Designing a minibinder against a Fodinicola MarR family regulator

The target is a MarR family winged helix-turn-helix transcriptional regulator from Fodinicola, and the site on it poses a mixed chemical problem. Its helices carry several arginines, interspersed with a histidine and scattered nonpolar side chains, while the neighbouring surface is rich in serine and threonine. A binder has to cover the nonpolar parts while compensating charged and polar groups for the water they lose. All structures and outcomes here are computed, so every change in binding is a prediction rather than a measurement.

The target sequence, which may be one domain of the protein: MGESAAKLKVQPGIDPDLPGRLRIAISRISHRLRLQAQTDDMTPTRLSTIAVVEKSGPLRLGDLAARVGTSAPTMSRIVDWLLQQGYVDRWPDPDDQRAGLIGIAPRGSAWIAEIRTRNAGYLADKLAMLTDAELAALAAAVPVLERIAAESETQP

The starting design, a 70-residue helical minibinder: SLREEIRELEEYASQFFEEDHEPMRKAYREAVEKALSGELSLEKLYEAYDLVVNGPGSKKAAEAIAKIVA

Each mutant is made from, and compared with, the best design so far, called the parent sequence. Mutations are always in the binder.

The first mutant combines Gln15→Lys and Pro56→Leu. Gln15, in helix 1, hydrogen bonds to target Gln38, and the loop residue Pro56 grazes target Gly69. Predicted binding is stronger, and this becomes the parent sequence. Lys15 keeps the hydrogen bond and also lies against target Pro44, Leu56 makes no lasting contact, and binder Asn54 gains a hydrogen bond to target Arg34. Packing by lysine's longer chain may help, though neither mutation is tested alone.

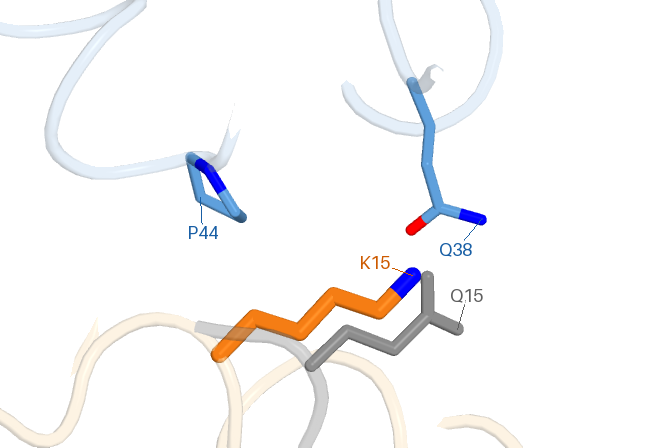
Gln15→Lys beside target Gln38 and Pro44, with the old side chain in gray, the new one in orange and target residues in blue. Here and below, any dashes link polar atoms that lie close in one sampled model; some don't hold up in repeat predictions, and the text doesn't count them.

Glu8→Asn changes a helix 1 residue that rests on and hydrogen bonds to target His31 and forms a salt bridge with target Arg32. The mutation is predicted to be neutral and is not kept. Asn8 has no stable contact, while binder Lys15 settles against target Gln38 and binder Glu43 approaches the like-charged target Asp17. The glutamate's interactions may be worth little overall, as is common for salt bridges exposed to water.

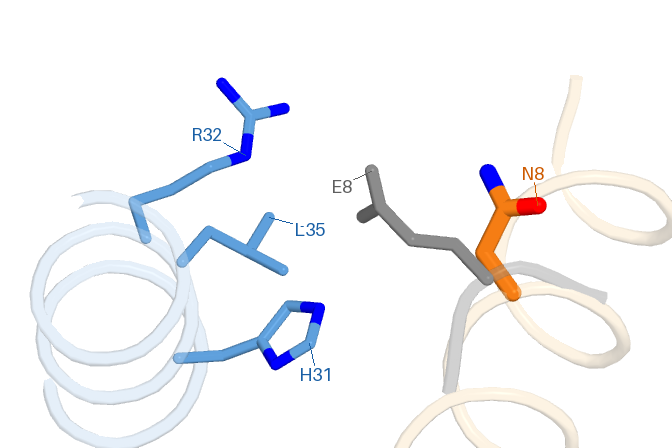
Glu8→Asn with target His31, Arg32 and Leu35.

Glu5→Ile and Asp20→Gln together replace a helix 1 glutamate that pairs with target Arg28 and a loop aspartate that hydrogen bonds to target Ser71. This mutant comes out behind in the prediction and is dropped. Ile5 only brushes Arg28, Gln20 finds no regular partner, and binder Glu18 loses its packing on target Thr74. Either lost polar interaction could be responsible.

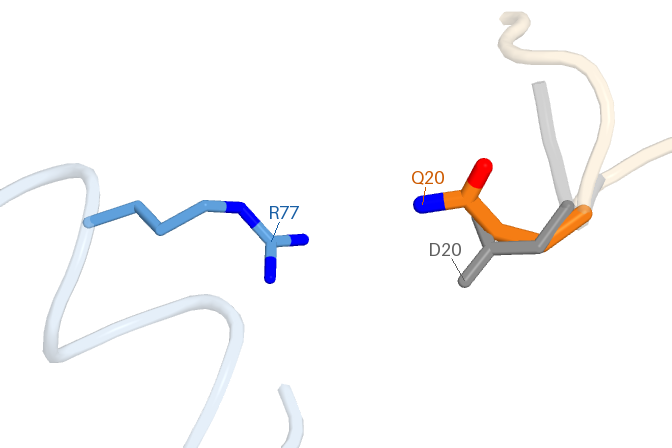
Asp20→Gln near target Arg77, with the old binder laid onto the new pose.

Glu18→Thr alters a loop residue that sits against target Thr74. Predicted binding is about the same, so the parent sequence stays. Thr18 covers the same threonine, which suggests that a negative charge is dispensable here if the side chain still fits.

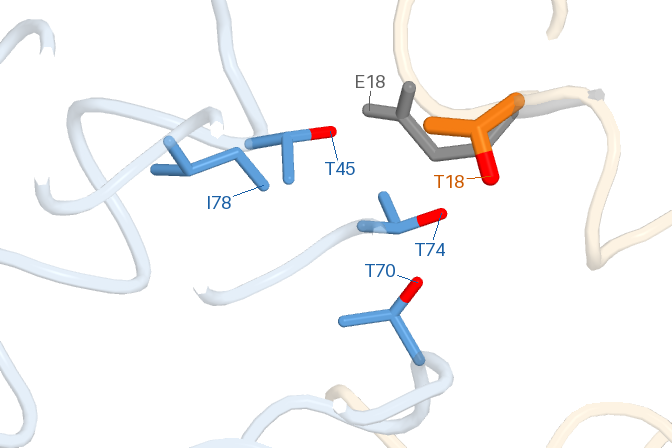
Glu18→Thr with target Thr45, Thr70, Thr74 and Ile78.

Tyr46→Lys replaces a helix 3 ring that lies across target Ile24, Ser27 and Arg28. The mutant underperforms badly in silico and is discarded. It cannot be placed on the target with confidence, so its contacts are unknown. Lysine probably fails to replace the ring's broad surface, and it would bring a positive charge close to Arg28.

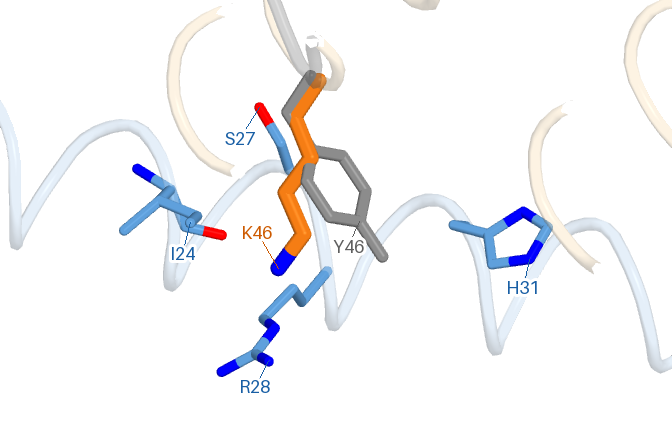
Tyr46→Lys laid onto the earlier design's pose, with target Ile24, Ser27, Arg28 and His31.

Glu8→Met is paired with Gly55→Pro. Glu8 engages target His31 and Arg32, while Gly55, in a loop, just reaches target Val68 and Gly69. Predicted binding is weaker, and neither is retained. Met8 only skims the glutamate's partners, and Pro55 rests on Gly69. Since losing those partners is tolerated with asparagine, proline's restriction of the loop backbone is a plausible cause, although methionine may carry its own cost.

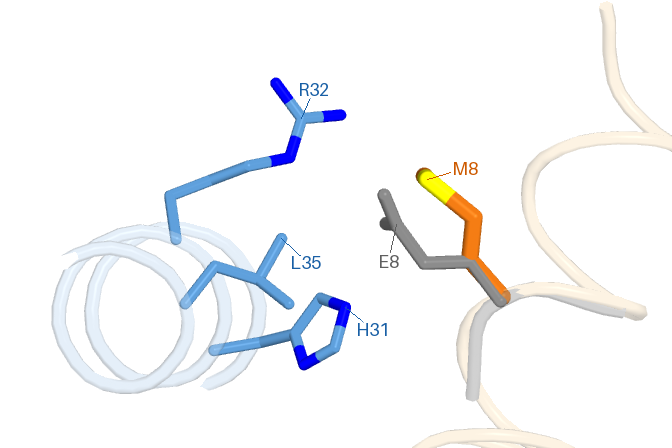
Glu8→Met with target His31, Arg32 and Leu35.

Ala62→Leu enlarges a helix 4 residue that has no consistent contact with the target. It is predicted to be beneficial and joins the parent sequence. Leu62 also stays out of the interface. Elsewhere, binder Glu8 and Lys15 gain packing on target Leu35 and Gln38 respectively, and binder Asn54 loses its hydrogen bond to target Arg34. Leucine may adjust the binder's internal packing, but no direct contact explains the result.

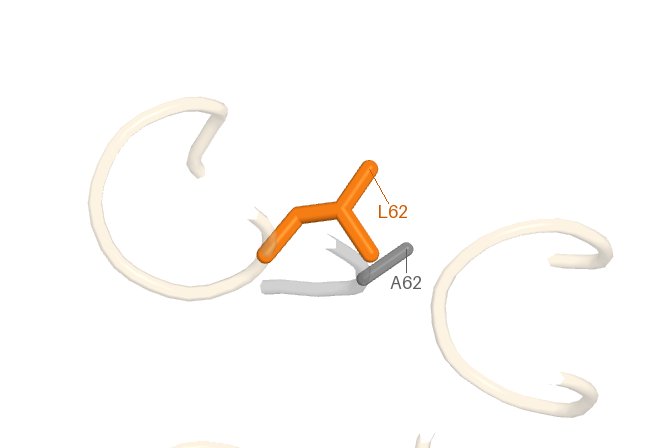
Ala62→Leu, with no target residue close enough to be drawn.

The next mutant carries Lys15→His and Asp50→Ala. Lys15 touches target Gln38 and Pro44, and Asp50, in helix 3, forms a salt bridge with target Arg23 and a hydrogen bond with target Ser27. The pair comes out far behind in the prediction and is rejected. His15 keeps only Pro44, and Ala50 loses both partners. Binder Glu43 and Glu47 pair with Arg23 instead, so supplying that arginine with a countercharge appears insufficient to offset the losses.

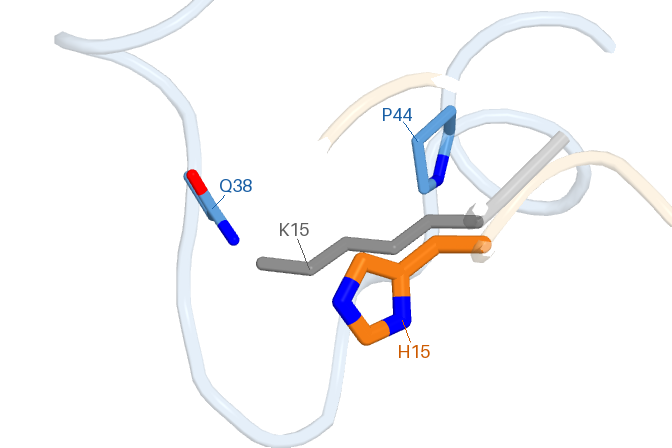
Lys15→His with target Gln38 and Pro44.

Asp20→Val and Asp50→Gly replace two aspartates. Asp20 hydrogen bonds to the backbone and side chain of target Ser71, and Asp50 holds target Arg23 and Ser27. Predicted binding is much weaker, and the parent sequence stands. No reliable bound arrangement emerges. Neither new side chain can hydrogen bond, and glycine may also loosen helix 3.

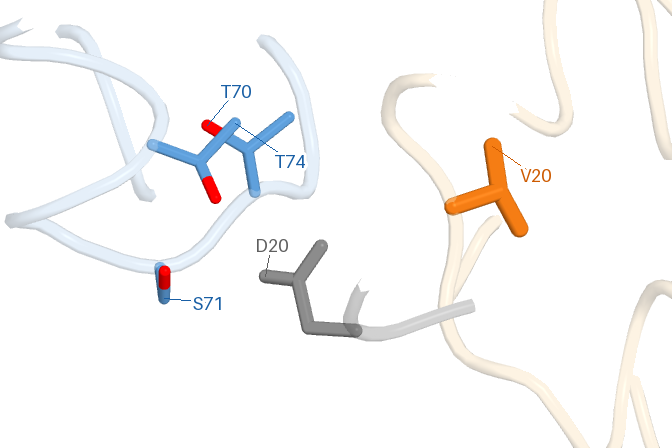
Asp20→Val laid onto the earlier design's pose, with target Thr70, Ser71 and Thr74.

Glu5→Val comes with Asp50→Glu, changing the partner of target Arg28 and the partner of target Arg23 and Ser27. The combination is predicted to be deleterious and is set aside. Val5 loses hold of the target. Glu50 touches Ser27 without the hydrogen bond and pairs with target Arg34 in place of Arg23. Length may therefore matter as well as charge at position 50, though the lost Arg28 salt bridge could also explain the outcome.

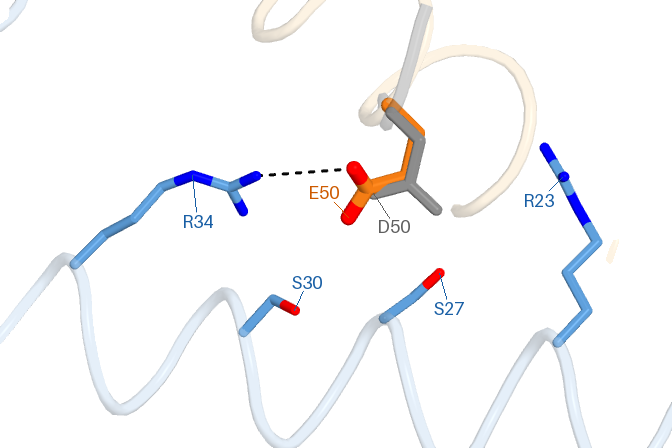
Asp50→Glu with target Arg23, Ser27, Ser30 and Arg34.

Glu8→Arg is tried with Asn54→Met. In the current parent sequence, Glu8 contacts target His31 and Leu35, and Asn54, in helix 3, lightly touches target Arg34. This mutant underperforms by a wide margin in silico and is not adopted. Its position on the target is uncertain. Repulsion between the new arginine and the target's arginine-rich helix is plausible, but the methionine's share is unknown.

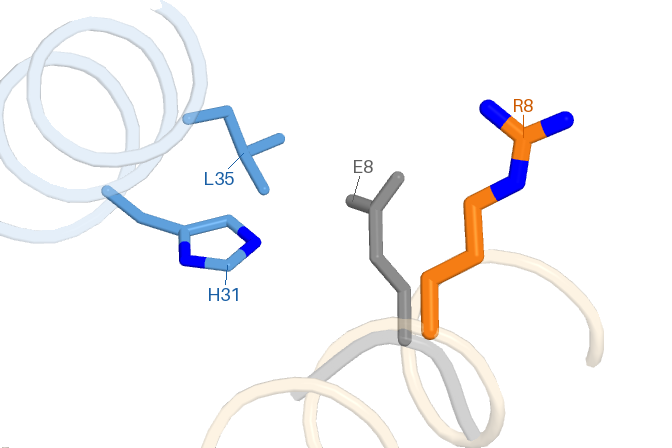
Glu8→Arg with target His31 and Leu35.

Tyr46→Glu and Tyr49→Val exchange two rings on helix 3. Tyr46 spans target Ile24, Ser27 and Arg28, while Tyr49 leans on and hydrogen bonds to target His31. Predicted binding is far weaker, so both tyrosines stay. No dependable complex is obtained. Taken with the lysine mutant, this suggests that position 46 needs packing surface more than either charge, although losing Tyr49 may contribute.

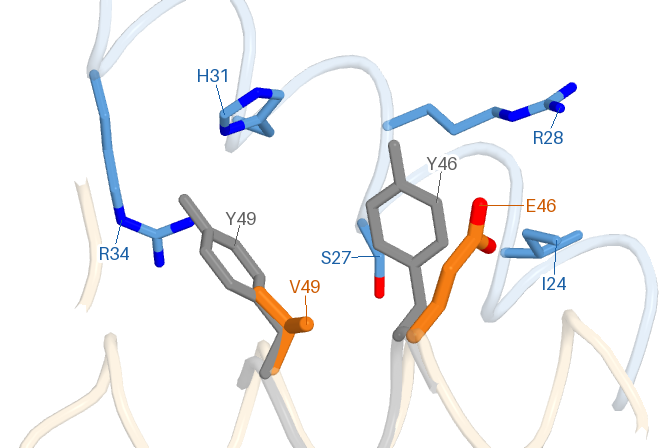
Tyr46→Glu and Tyr49→Val laid onto the earlier design's pose, with target Ile24, Ser27, Arg28, His31 and Arg34.

Glu8→Asp and Asp50→Ser shorten two side chains, the first touching target His31 and Leu35 and the second target Arg23 and Ser27. In the prediction the mutant comes out behind, and it is dropped. Asp8 scarcely reaches His31, and Ser50 makes no persistent contact. Because the similarly sized asparagine is tolerated at position 8, position 50 is the likelier source of the loss, though this is not isolated.

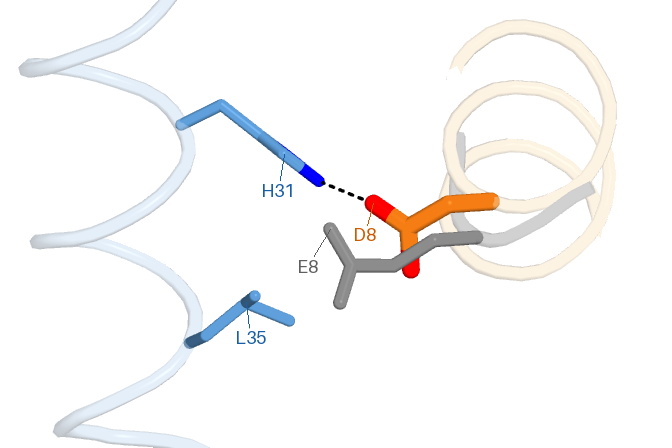
Glu8→Asp with target His31 and Leu35.

Glu18→Arg reverses the charge of a loop residue that now hydrogen bonds to target Thr45 and rests on target Thr74. It is predicted to be strongly deleterious and is not kept. Arg18 makes no stable contact, and neighbouring binder Glu19 loses its salt bridge with target Arg77. As uncharged threonine is tolerated here, arginine's bulk or positive charge is a likelier cause than the missing acid.

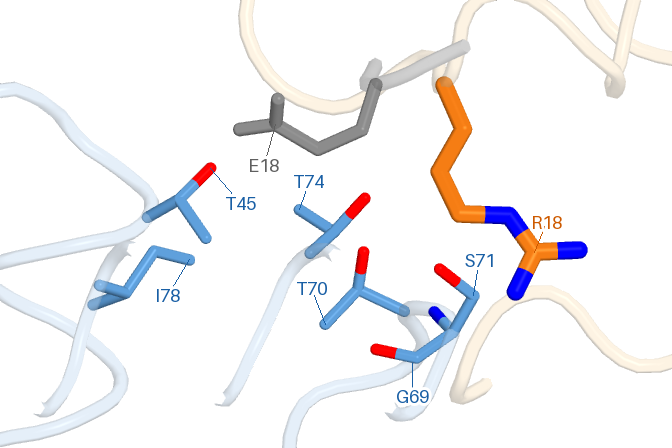
Glu18→Arg with target Thr45, Gly69, Thr70, Ser71, Thr74 and Ile78.

Phe16→Val is combined with Ala64→Gly. Phe16, in helix 1, lies against target Pro44 and makes a backbone hydrogen bond to target Thr45, while Ala64, in helix 4, has no regular target contact. The mutant outperforms the parent sequence in silico and replaces it. Val16 still meets Pro44 but lacks the hydrogen bond, Gly64 remains unengaged, and binder Lys15 loses its packing on target Gln38. The contacts do not explain the gain, which could come from either mutation.

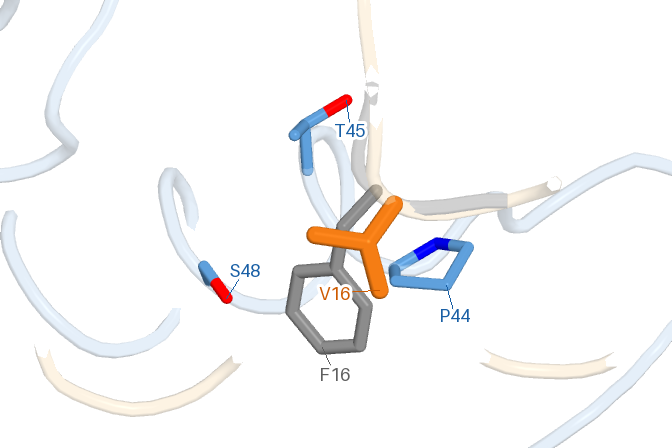
Phe16→Val with target Pro44, Thr45 and Ser48.

Glu18→Asp and Glu19→Phe change adjacent loop residues. Glu18 hydrogen bonds to target Thr45 and fits against it and Thr74, while Glu19 now only grazes target Arg77. Predicted binding is much weaker, and neither is carried forward. Asp18 loses its contacts, Phe19 merely brushes Thr74 and Arg77, and binder Asp20 loses its bond to the backbone of target Ser71, although binder Asp50 gains a salt bridge with target Arg34. Aspartate may lack both glutamate's reach and threonine's packing surface, or phenylalanine may shift the loop.

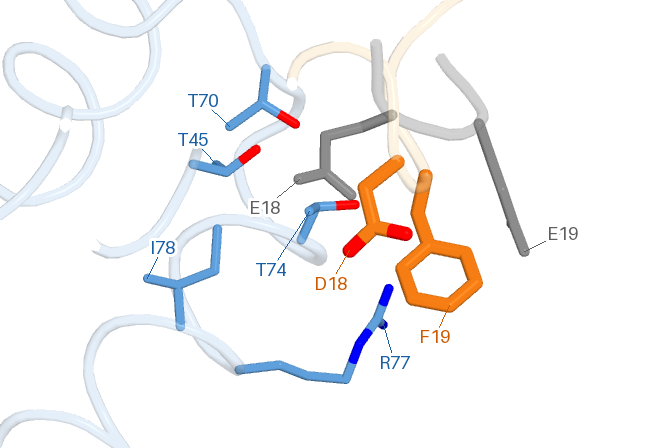
Glu18→Asp and Glu19→Phe with target Thr45, Thr70, Thr74, Arg77 and Ile78.

The best design overall carries Gln15→Lys, Phe16→Val, Pro56→Leu, Ala62→Leu and Ala64→Gly. Its predicted binding is far stronger than that of the starting design, and its interface is modelled with confidence.

Its sequence: SLREEIRELEEYASKVFEEDHEPMRKAYREAVEKALSGELSLEKLYEAYDLVVNGLGSKKALEGIAKIVA

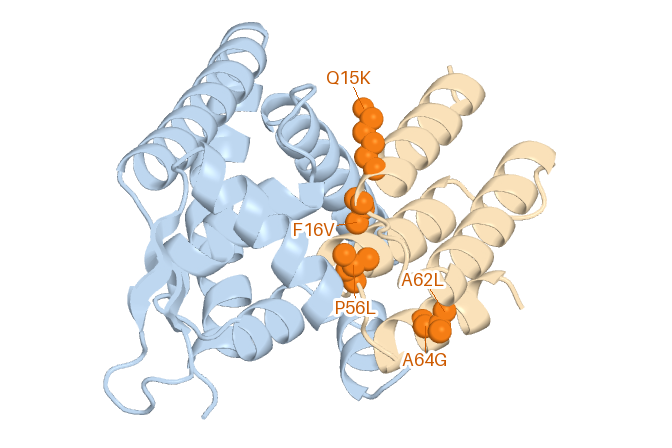
The whole final complex, with the target in pale blue, the binder in pale orange and the side chains that differ from the start as orange spheres.

The predictions favor a binder that lays aromatic side chains along the target's arginine-rich helix and flanks them with acids. The clearest case is Tyr46, over target Ile24, Ser27 and Arg28. Binder Leu9, Tyr12 and Tyr49 surround target His31, though their separate contributions are untested. Aspartate appears preferred at position 50, bonding to target Ser27, and at position 20, bonding to target Ser71 and Thr74, as does glutamate at position 5, opposite Arg28. The evidence for these three comes only from double mutants.

Binder position 18 needs a side chain that fits against target Thr74, with glutamate or threonine serving, and position 8 can give up its salt bridge. Lys15 and Val16 suit the surface around target Pro44, and leucine is favored over alanine at position 62, outside the interface. The predictions argue against replacing the ring at 46 with a charged side chain, changing the aspartates at 20 and 50, and placing arginine at 18 or possibly at 8.